Antibody Fv mutations at a helix-and-loop surface of a bacterial nucleotidyltransferase domain protein

The surface covered by the binder was a mixed one, in which a helix carrying exposed hydrophobic and acidic side chains met a short, glycine-containing loop. It belonged to the polymerase beta nucleotidyltransferase domain-containing protein from Bacteria, and the binder was an antibody Fv. Every structure and every binding outcome described here was computed; none was measured at the bench. Residues are numbered sequentially along each chain as shown.

Target sequence: MVIADPHLDEIVRLLKGYEPERIILFGSRARGDADEYSDYDLIVIKRTERPFLERLRDMVPYLVAFGRTADILVYTPEEFEQMGEVGLGWMVRQEGVVLYERPQDGSAQVV
Starting design, heavy and light chains: VH: EVQLQESGPSLVKPSQTLSLTCSVTGDSITRNSWSWIRKFPGNKLEYMGYISDSGSPYYHPSLKSRISITRDTSKNQYYLQLNSVTTEDTATYYCARGPPDYWGQGTSVTVSS VL: DIVLTQSPATLSVTPGDSVSLSCRASQSVENFLHWYQQKSHESPRLLIKYATRLISGIPSRFSGSGSGTDFTLSINSVETEDFGMYFCQQNEQWPITFGGGTKLEIK

The two are predicted to dock like this:
């Protein structure tokens, strides 16, 4: 991670209240070619049974609290794995910056 | 500084299994995806499949019944097995990282009696 | 599968000429289109990712344009080291596919 940005610290702090498995920055801010007005593009990995669109609605309070333009997409670990190395899945895996990862204790591992 | 090196036989008989190893240095195979790509005589490229950073394989549909891609994280190696080969499997085989951005040297494999 | 059609199959030029190589996708791949060069006796190398992004260390005479279904690789003032094969590749959807290639050769 080469980006020091207090707004990233803020959104990570807010999103920890959602109890995600992982938070990943992607897009121009992850690549290092953003300016101060560029959007914050985030992937949140969260174990949940809520449908995708409901998860986007769940992010609204965090977006309001953050107060800056951001796009937050929420995927389960299984959904993110299935995206594979095509499209957005590839972009995030190659250029994404992990901002937060929940400490592992073995409960998240499947053999 | 990332380097990939293919190893395995250069000649395989029809109906046998082609087995190749890719040895990776300068990166961990758990941090990226790792692929096998082959180039046929006549310069046609085929993306055979890859193994993801989590260890899940993804295969080209035309090969799915006879291909296997696996890894050994302790050796920092990943492998190709292609079952029931025919002369149409004659190609140069490359291992590669990511989309790919780093390629191995390639290894020529001939399938012939 | 998404078919990538490259044209021309062969392009014969003199060093110093400027050239354009075409890649057409059978359906939209958005900007998930990448360009590779393969010189004789070498492995392919990535030149351009996401249609337009030049890879670090690749000479600025190379550029890419296009989106959706029609893509172009341009070489401004071809140099002798540029001769070889050029491939486009899409990863918008599985399976990942390559174009048939364009051979750039000396006239």
């Amino acid at each position: 991670m080469v980006i020091a940005d207090p707004h990233l610290d803020e959104i990570v702090r807010l999103l920890k209240g959602y109890e995600p498995e992982r938070i990943i920055l992607f897009g121009s801010r992850a690549r290092g070619d953003a300016d101060e007005y560029s959007d914050y593009d985030l992937i949140v990995i969260k174990r949940t049974e809520r449908p995708f669109l409901e998860r986007l609605r769940d992010m609204v309070p965090y977006l309001v609290a953050f107060g800056r333009t951001a796009d937050i997409l929420v995927y389960t670990p299984e959904e993110f794995e299935q995206m594979g190395e095509v499209g957005l899945g590839w972009m995030v895996r190659q250029e994404g910056v992990v901002l937060y990862e929940r400490p592992q204790d073995g409960s998240a591992q499947v053999v | 500084e990332v380097q990939l090196q293919e190893s395995g036989p250069s000649l395989v008989k029809p109906s046998q299994t082609l087995s190749l190893t890719c040895s990776v240095t300068g990166d961990s195979i758990t941090r990226n995806s790792w692929s096998w790509i082959r180039k046929f005589p006549g310069n046609k490229l085929e993306y055979m499949g890859y193994i993801s950073d989590s260890g899940s394989p993804y295969y080209h549909p035309s090969l799915k019944s006879r291909i296997s891609i696996t890894r050994d994280t302790s050796k920092n190696q990943y492998y190709l097995q292609l079952n029931s080969v025919t002369t149409e499997d004659t190609a140069t085989y490359y291992c590669a990282r990511g989309p790919p951005d780093y390629w191995g040297q390639g290894t020529s494999v001939t399938v012939s009696s | 599968d998404i078919v990538l059609t490259q044209s021309p199959a062969t392009l014969s030029v003199t060093p110093g000429d400027s050239v354009s190589l075409s890649c057409r996708a059978s359906q939209s791949v958005e900007n998930f289109l990448h360009w590779y060069q393969q010189k004789s006796h070498e492995s392919p190398r990535l030149l351009i990712k996401y249609a337009t992004r030049l890879i670090s260390g690749i000479p600025s005479r190379f550029s890419g344009s296009g989106s959706g279904t029609d893509f172009t690789l341009s070489i401004n003032s071809v140099e002798t080291e540029d001769f070889g094969m050029y491939f486009c590749q899409q990863n918008e959807q599985w399976p990942i596919t390559f174009g048939g290639g364009t051979k750039l050769e000396i006239k």

In the starting model, the light chain lay over the hydrophobic part of the helix. Light-chain F32 packed on target G87 and M91, H34 on W90, and Y50 on both W90 and M91, while W94 and I96 covered V86 in the loop. Light-chain K49 and R53 formed salt bridges with target E95, although R53 also sat near the like-charged R31. The heavy chain faced the acidic side. Its S33 hydrogen-bonded to target E85, Y50 packed on G84 and E85, and S52, S54, S56 and Y58 hydrogen-bonded to E81. Heavy-chain P99 packed on W90. Each mutant below was compared with the incumbent, the best design at that point, which at first was this starting design.

1. Heavy-chain N32S + light-chain F32I was predicted to push binding downward. In the incumbent, heavy-chain N32 only grazed target Q94, whereas light-chain F32 packed on G87 and M91. Neither new side chain could be placed reliably in the model, so the new contacts were unknown. Loss of the aromatic ring at light-chain position 32 may have contributed, but the paired mutations could not be separated. The incumbent was kept.

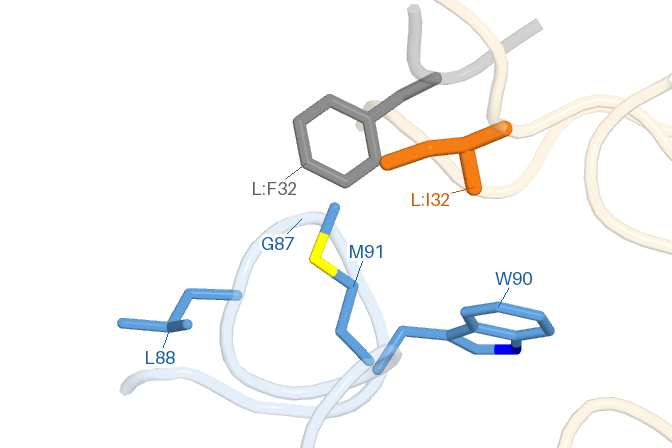
Close-up of light-chain F32I with target G87, L88, W90 and M91; the old side chain is gray, the new one orange and the target's residues blue. Each close-up shows one of several predicted models, with close polar atoms joined by dashes; the text follows the consensus of the predictions, so the two can differ.

2. When heavy-chain S33Y + S52Y + S56D was introduced into the incumbent, predicted binding to the target declined. The three serines had been hydrogen-bonded to acidic residues, S33 to target E85 and both S52 and S56 to E81. None of the replacements had a trustworthy position in the model. One plausible factor was charge, since D56 would have placed a negative group where S56 had met the negative E81. The share of each mutation remained unknown, and the incumbent stood.

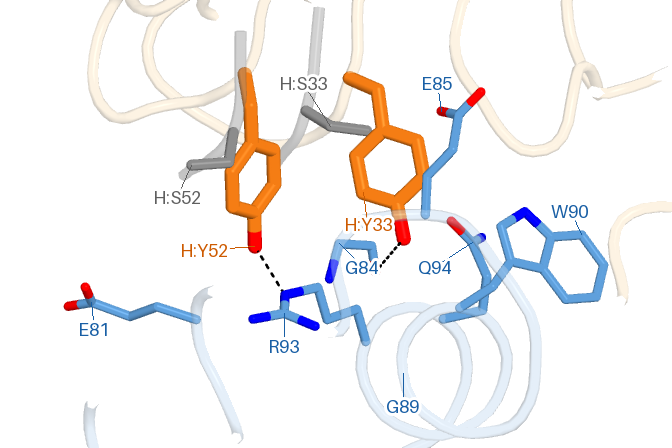
Close-up of heavy-chain S33Y and S52Y with target E81, G84, E85, G89, W90, R93 and Q94.

3. For the light-chain Y50H mutant, the interface was predicted to bind the target no differently. Y50 had packed on target W90 and M91, and H50 packed on the same two residues, perhaps because histidine is also aromatic. The neighboring light-chain K49 lost its salt bridge with E95, yet the prediction did not shift appreciably. With no gain to carry forward, Y50 was retained.

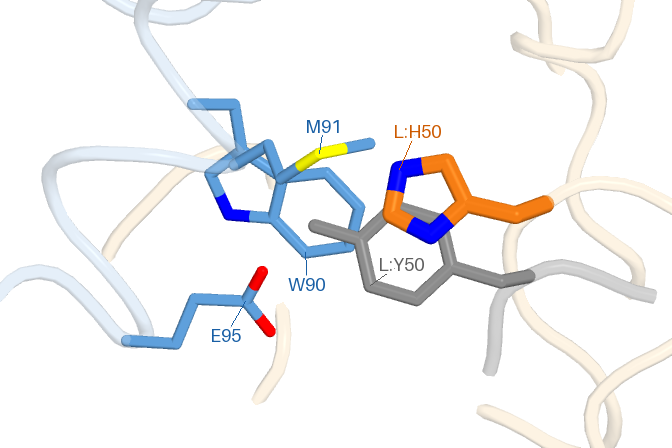
Close-up of light-chain Y50H with target W90, M91 and E95.

4. With light-chain F32Q introduced, the predicted verdict for binding was impairment. This mutation stood alone, so the decline could be assigned to position 32. F32 had packed on target G87 and M91; where Q32 would sit was left unresolved. A likely reason was polarity, as glutamine offers an amide in place of a hydrophobic ring beside M91. F32 stayed in the incumbent.

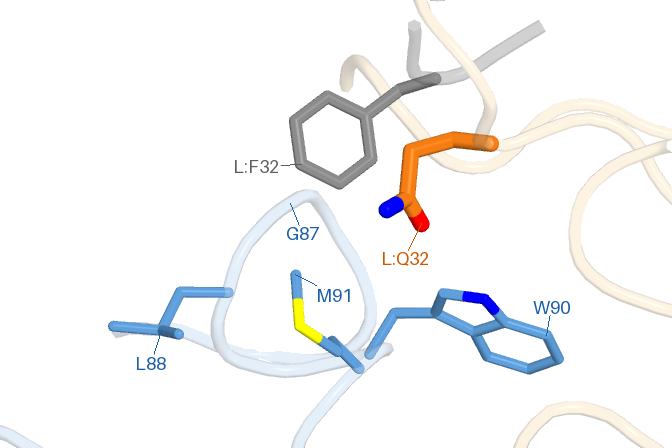
Close-up of light-chain F32Q with target G87, L88, W90 and M91.

5. The light-chain F32L + R53Q mutant was expected to be less able to bind the target. F32 had supplied packing on target G87 and M91, and R53 a salt bridge with E95 as well as packing on R31. Neither L32 nor Q53 was modelled with any certainty. Glutamine is uncharged and could not have restored the salt bridge, but the pair alone did not show which mutation mattered. Neither was carried forward.

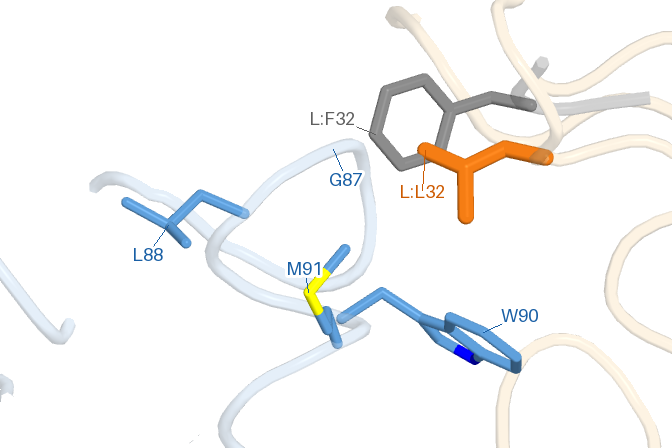
Close-up of light-chain F32L with target G87, L88, W90 and M91.

6. Heavy-chain P99G + light-chain E92V + W94D was predicted to push binding downward. Heavy-chain P99 had packed on target W90, light-chain W94 had packed on V86, and E92 had only brushed V86 and G87. The model gave no dependable placement for any of the three new residues. The W94D change probably suited the site poorly, because it set a charged side chain against hydrophobic V86, though no mutation was isolated. The incumbent was unchanged.

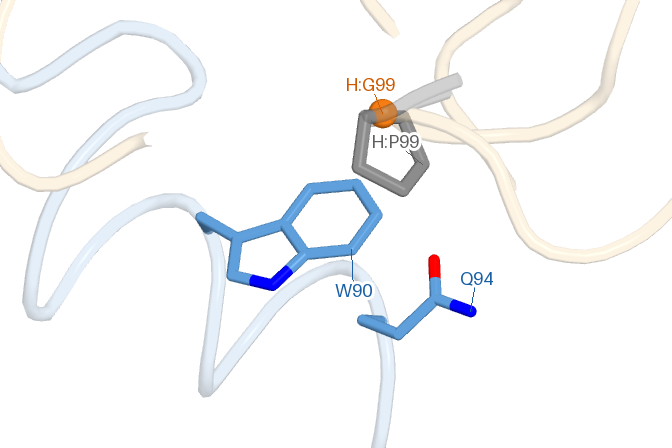
Close-up of heavy-chain P99G with target W90 and Q94.

7. When light-chain F32L was introduced into the incumbent by itself, predicted binding declined. The packing of F32 on target G87 and M91 was again the contact at stake, and L32 again lacked a reliable position. The result showed that F32L was sufficient to weaken the prediction without R53Q, whose own effect therefore stayed open. Leucine is hydrophobic but not aromatic, which suggested that greasiness alone was not enough here. F32 was kept.

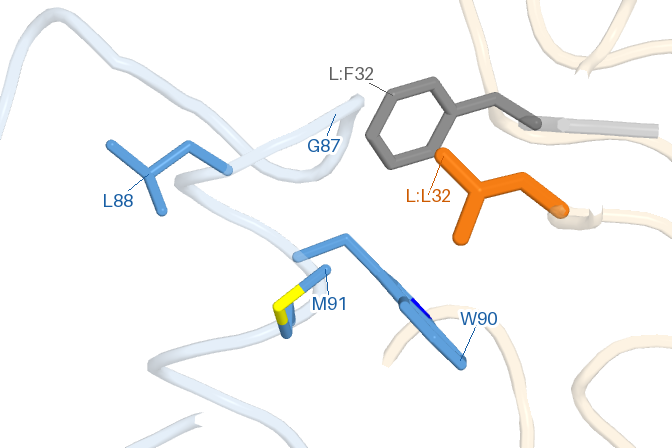
Close-up of light-chain F32L, tested alone, with target G87, L88, W90 and M91.

8. For the heavy-chain S56D + light-chain Y50H mutant, the interface was predicted to bind the target worse. Heavy-chain S56 had hydrogen-bonded to target E81, and light-chain Y50 had packed on W90 and M91. Both replacements were left without a clear modelled pose. Because Y50H alone had been predicted neutral, suspicion fell on S56D, which brought negative charge toward E81. That remained an inference, as S56D was not tested alone, and neither mutation was adopted.

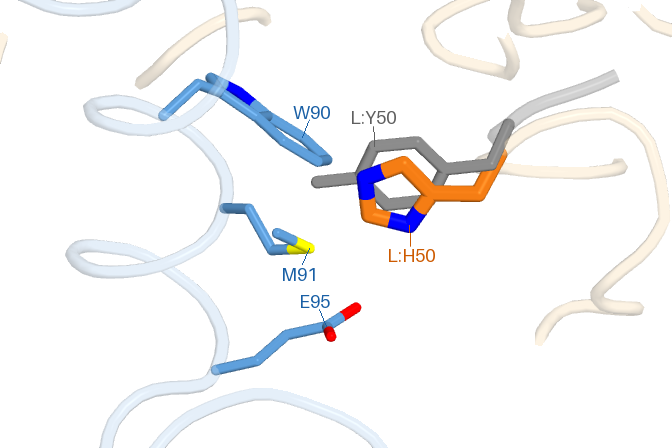
Close-up of light-chain Y50H with target W90, M91 and E95.

9. With heavy-chain S52G introduced, the predicted verdict for binding was impairment. S52 had hydrogen-bonded to target E81. The model did not fix the position of G52, but glycine has no side chain with which to replace that polar contact, which probably explained the decline. The mutation was made alone, so the loss belonged to this position, and S52 remained.

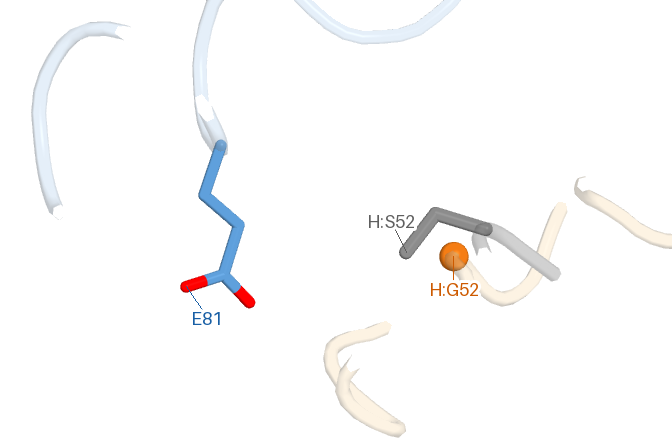
Close-up of heavy-chain S52G with target E81.

10. The heavy-chain G98M mutant was predicted to be far better able to bind the target. G98 had merely skimmed target W90 and Q94, whereas M98 packed on E85, and light-chain F32 now reached W90 too. In exchange, heavy-chain Y50 no longer packed on G84, and the salt bridge between light-chain K49 and E95 was lost. The likeliest reason was size: methionine supplied a long side chain where glycine had none. M98 was carried forward in the new incumbent.

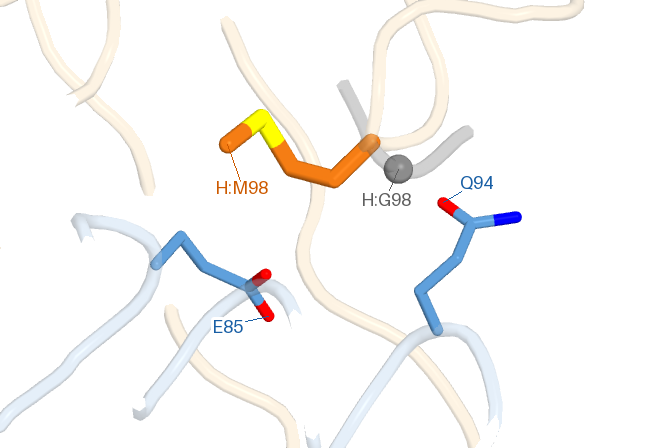
Close-up of heavy-chain G98M with target E85 and Q94.

11. Light-chain F32L, retested beside heavy-chain M98, was predicted to push binding sharply downward. F32 had packed on target G87, W90 and M91; L32 held G87 and W90 but not M91. Light-chain Y50 gained packing on E95 and R53 a salt bridge with D33, while heavy-chain S56 lost its hydrogen bond to E81 and light-chain N91 its bond to the backbone of E85. The smaller, non-aromatic side chain probably filled the site less well. The incumbent kept F32.

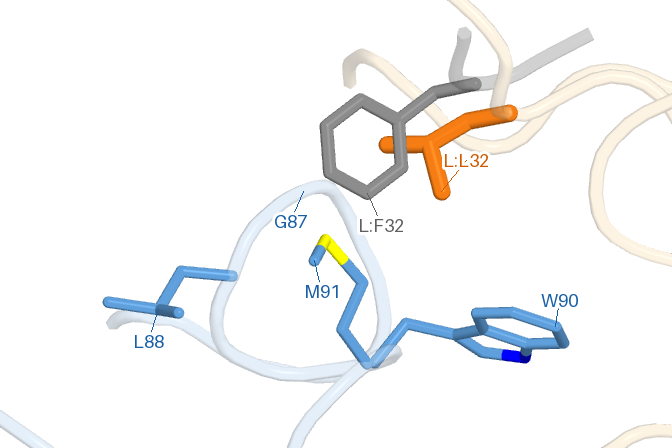
Close-up of light-chain F32L, in the heavy-chain M98 background, with target G87, L88, W90 and M91.

12. When heavy-chain P99N + light-chain F32Y was introduced into the incumbent, predicted binding declined greatly. Heavy-chain P99 had packed on target W90 and Q94; N99 packed on W90 and hydrogen-bonded to it. Light-chain Y32 kept only G87 of the three residues F32 had touched. Light-chain Y50 gained E95, but R53 no longer packed on R31 and heavy-chain S56 lost E81. The added polarity of tyrosine may have disfavored this hydrophobic contact, though the two mutations were not separated. Both were dropped.

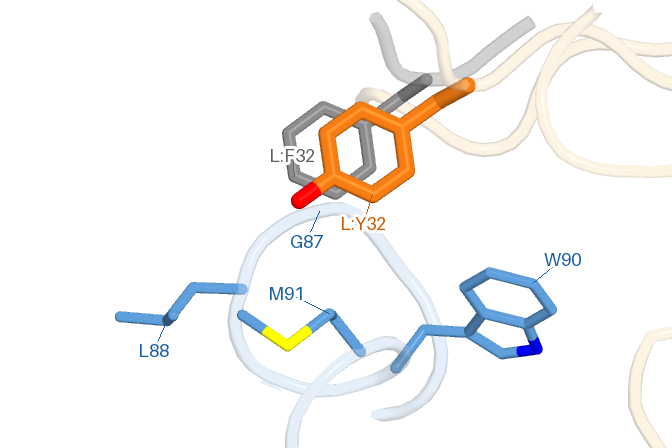
Close-up of light-chain F32Y with target G87, L88, W90 and M91.

13. For the heavy-chain N32T + light-chain W94Y mutant, the interface was predicted to bind the target better. Heavy-chain position 32 had no steady target contact before or after. Light-chain Y94 kept the packing of W94 on V86 and added a hydrogen bond to the backbone of E85, while heavy-chain Y58 lost its bond to the backbone of E81. Tyrosine's combination of ring and hydroxyl offered a plausible reason, but neither mutation was tested alone. T32 and Y94 joined M98 in the incumbent.

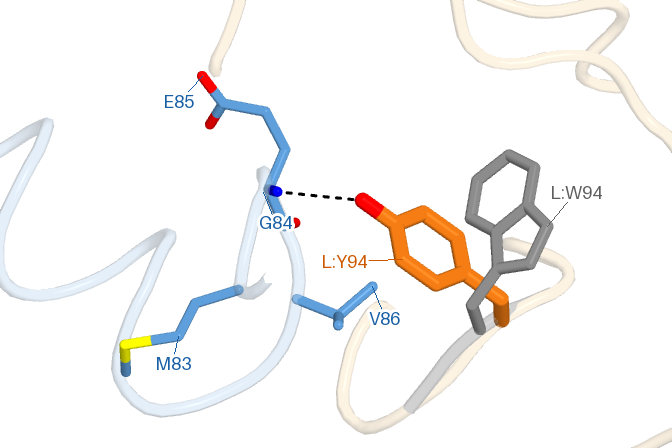
Close-up of light-chain W94Y with target M83, G84, E85 and V86.

14. With heavy-chain P99K + P100F + light-chain E92L introduced, the predicted verdict for binding was improvement. Heavy-chain P99 had packed on target W90; K99 touched W90, Q94 and E95 only lightly, but F100, replacing a proline without steady contact, packed on W90. Light-chain L92 formed a backbone-to-backbone hydrogen bond with G87, where E92 had made only slight contact. Heavy-chain T32 gained a hydrogen bond to Q94, and M98 gained packing on W90 and a backbone hydrogen bond to it. Lost were the hydrogen bonds of heavy-chain Y50 to the backbone of E85, heavy-chain S54 to E81 and light-chain K49 to Q94. The large aromatic F100 probably helped, but credit could not be divided. All three mutations were carried forward.

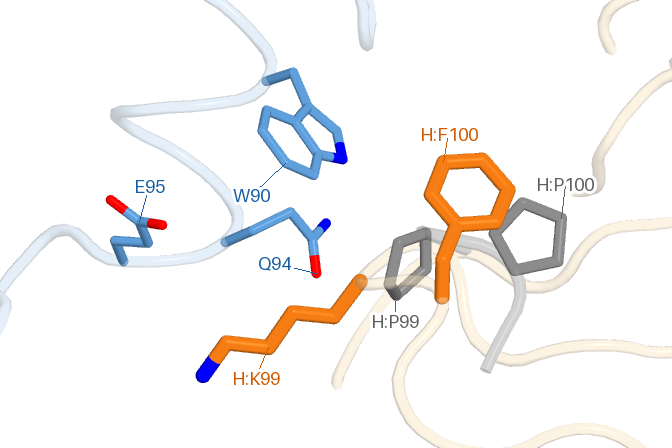
Close-up of heavy-chain P99K and P100F with target W90, Q94 and E95.

15. The heavy-chain T32N + S56Y + K99G mutant was thought to be less able to bind the target. T32 had hydrogen-bonded to target Q94, which N32 only grazed. Position 56 lacked steady contact with either residue, and G99 retained just a light touch on W90 and Q94. Light-chain R53 gained a salt bridge with E95, but heavy-chain M98 lost its packing on Q94 and F100 its packing on W90. The lost F100 packing was a plausible cause, although no single mutation could be blamed. The incumbent was retained.

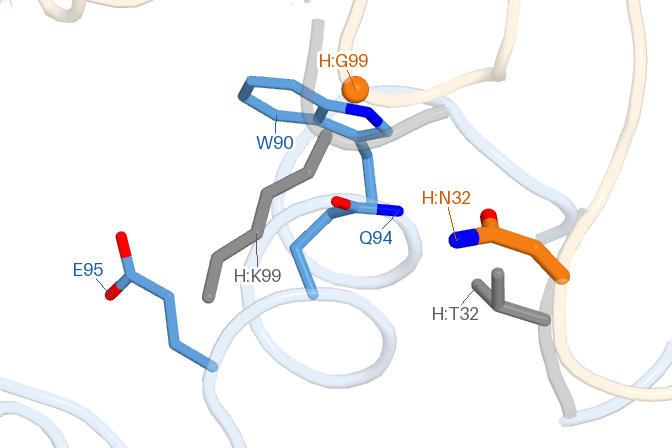
Close-up of heavy-chain K99G and T32N with target W90, Q94 and E95.

16. Heavy-chain S56V + light-chain N31D was predicted to push binding nowhere in particular. Neither S56 nor N31 had steady target contact in the incumbent, and neither V56 nor D31 acquired any. That absence fitted the neutral prediction, and the incumbent was left as it was.

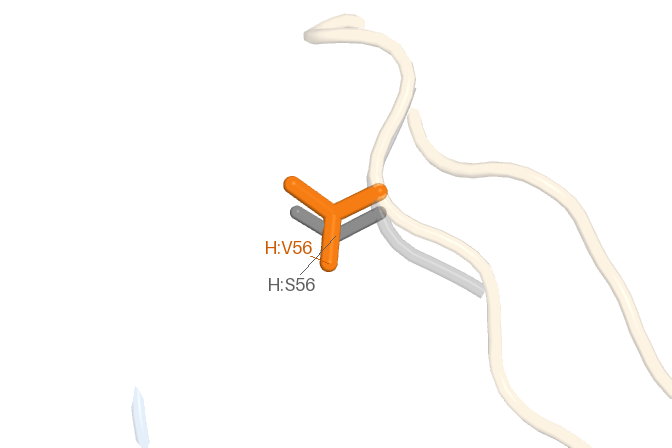
Close-up of heavy-chain S56V, with no target residue close enough to be drawn.

The best design overall was therefore the incumbent from the fourteenth mutant, carrying heavy-chain N32T, G98M, P99K and P100F with light-chain E92L and W94Y. It was predicted to bind far better than the starting design.

Final design, heavy and light chains: VH: EVQLQESGPSLVKPSQTLSLTCSVTGDSITRTSWSWIRKFPGNKLEYMGYISDSGSPYYHPSLKSRISITRDTSKNQYYLQLNSVTTEDTATYYCARMKFDYWGQGTSVTVSS VL: DIVLTQSPATLSVTPGDSVSLSCRASQSVENFLHWYQQKSHESPRLLIKYATRLISGIPSRFSGSGSGTDFTLSINSVETEDFGMYFCQQNLQYPITFGGGTKLEIK

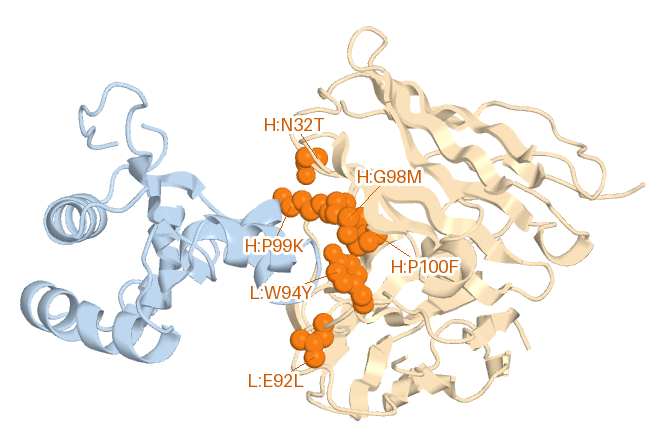
The whole final complex, with the target pale blue, the binder pale orange and the side chains that differ from the start shown as orange spheres.

The predictions favored a binder that covered target W90 and its neighbors with hydrophobic side chains. Light-chain position 32 wanted phenylalanine: glutamine and leucine were each predicted worse alone, and isoleucine and tyrosine worse in combinations. Heavy-chain position 98 wanted a long hydrophobic side chain, with methionine in place of glycine giving the clearest isolated gain. Phenylalanine at heavy-chain position 100 and leucine at light-chain position 92 looked favorable, but only as parts of one combined mutant. Light-chain position 94 appeared to suit an aromatic residue able to hydrogen-bond, as tyrosine did, and aspartate there was best avoided, though both were tested in company.

Around the acidic residues, small polar or positively charged side chains seemed the safer choice. Heavy-chain S52 was worth keeping, since glycine alone weakened the prediction, and aspartate at position 56 appeared only in mutants predicted worse. At heavy-chain position 99, lysine belonged to an improved combination, while glycine and asparagine appeared only in weakened ones. Light-chain position 50 tolerated histidine in place of tyrosine when changed alone. Whether the final design binds at all remains unknown.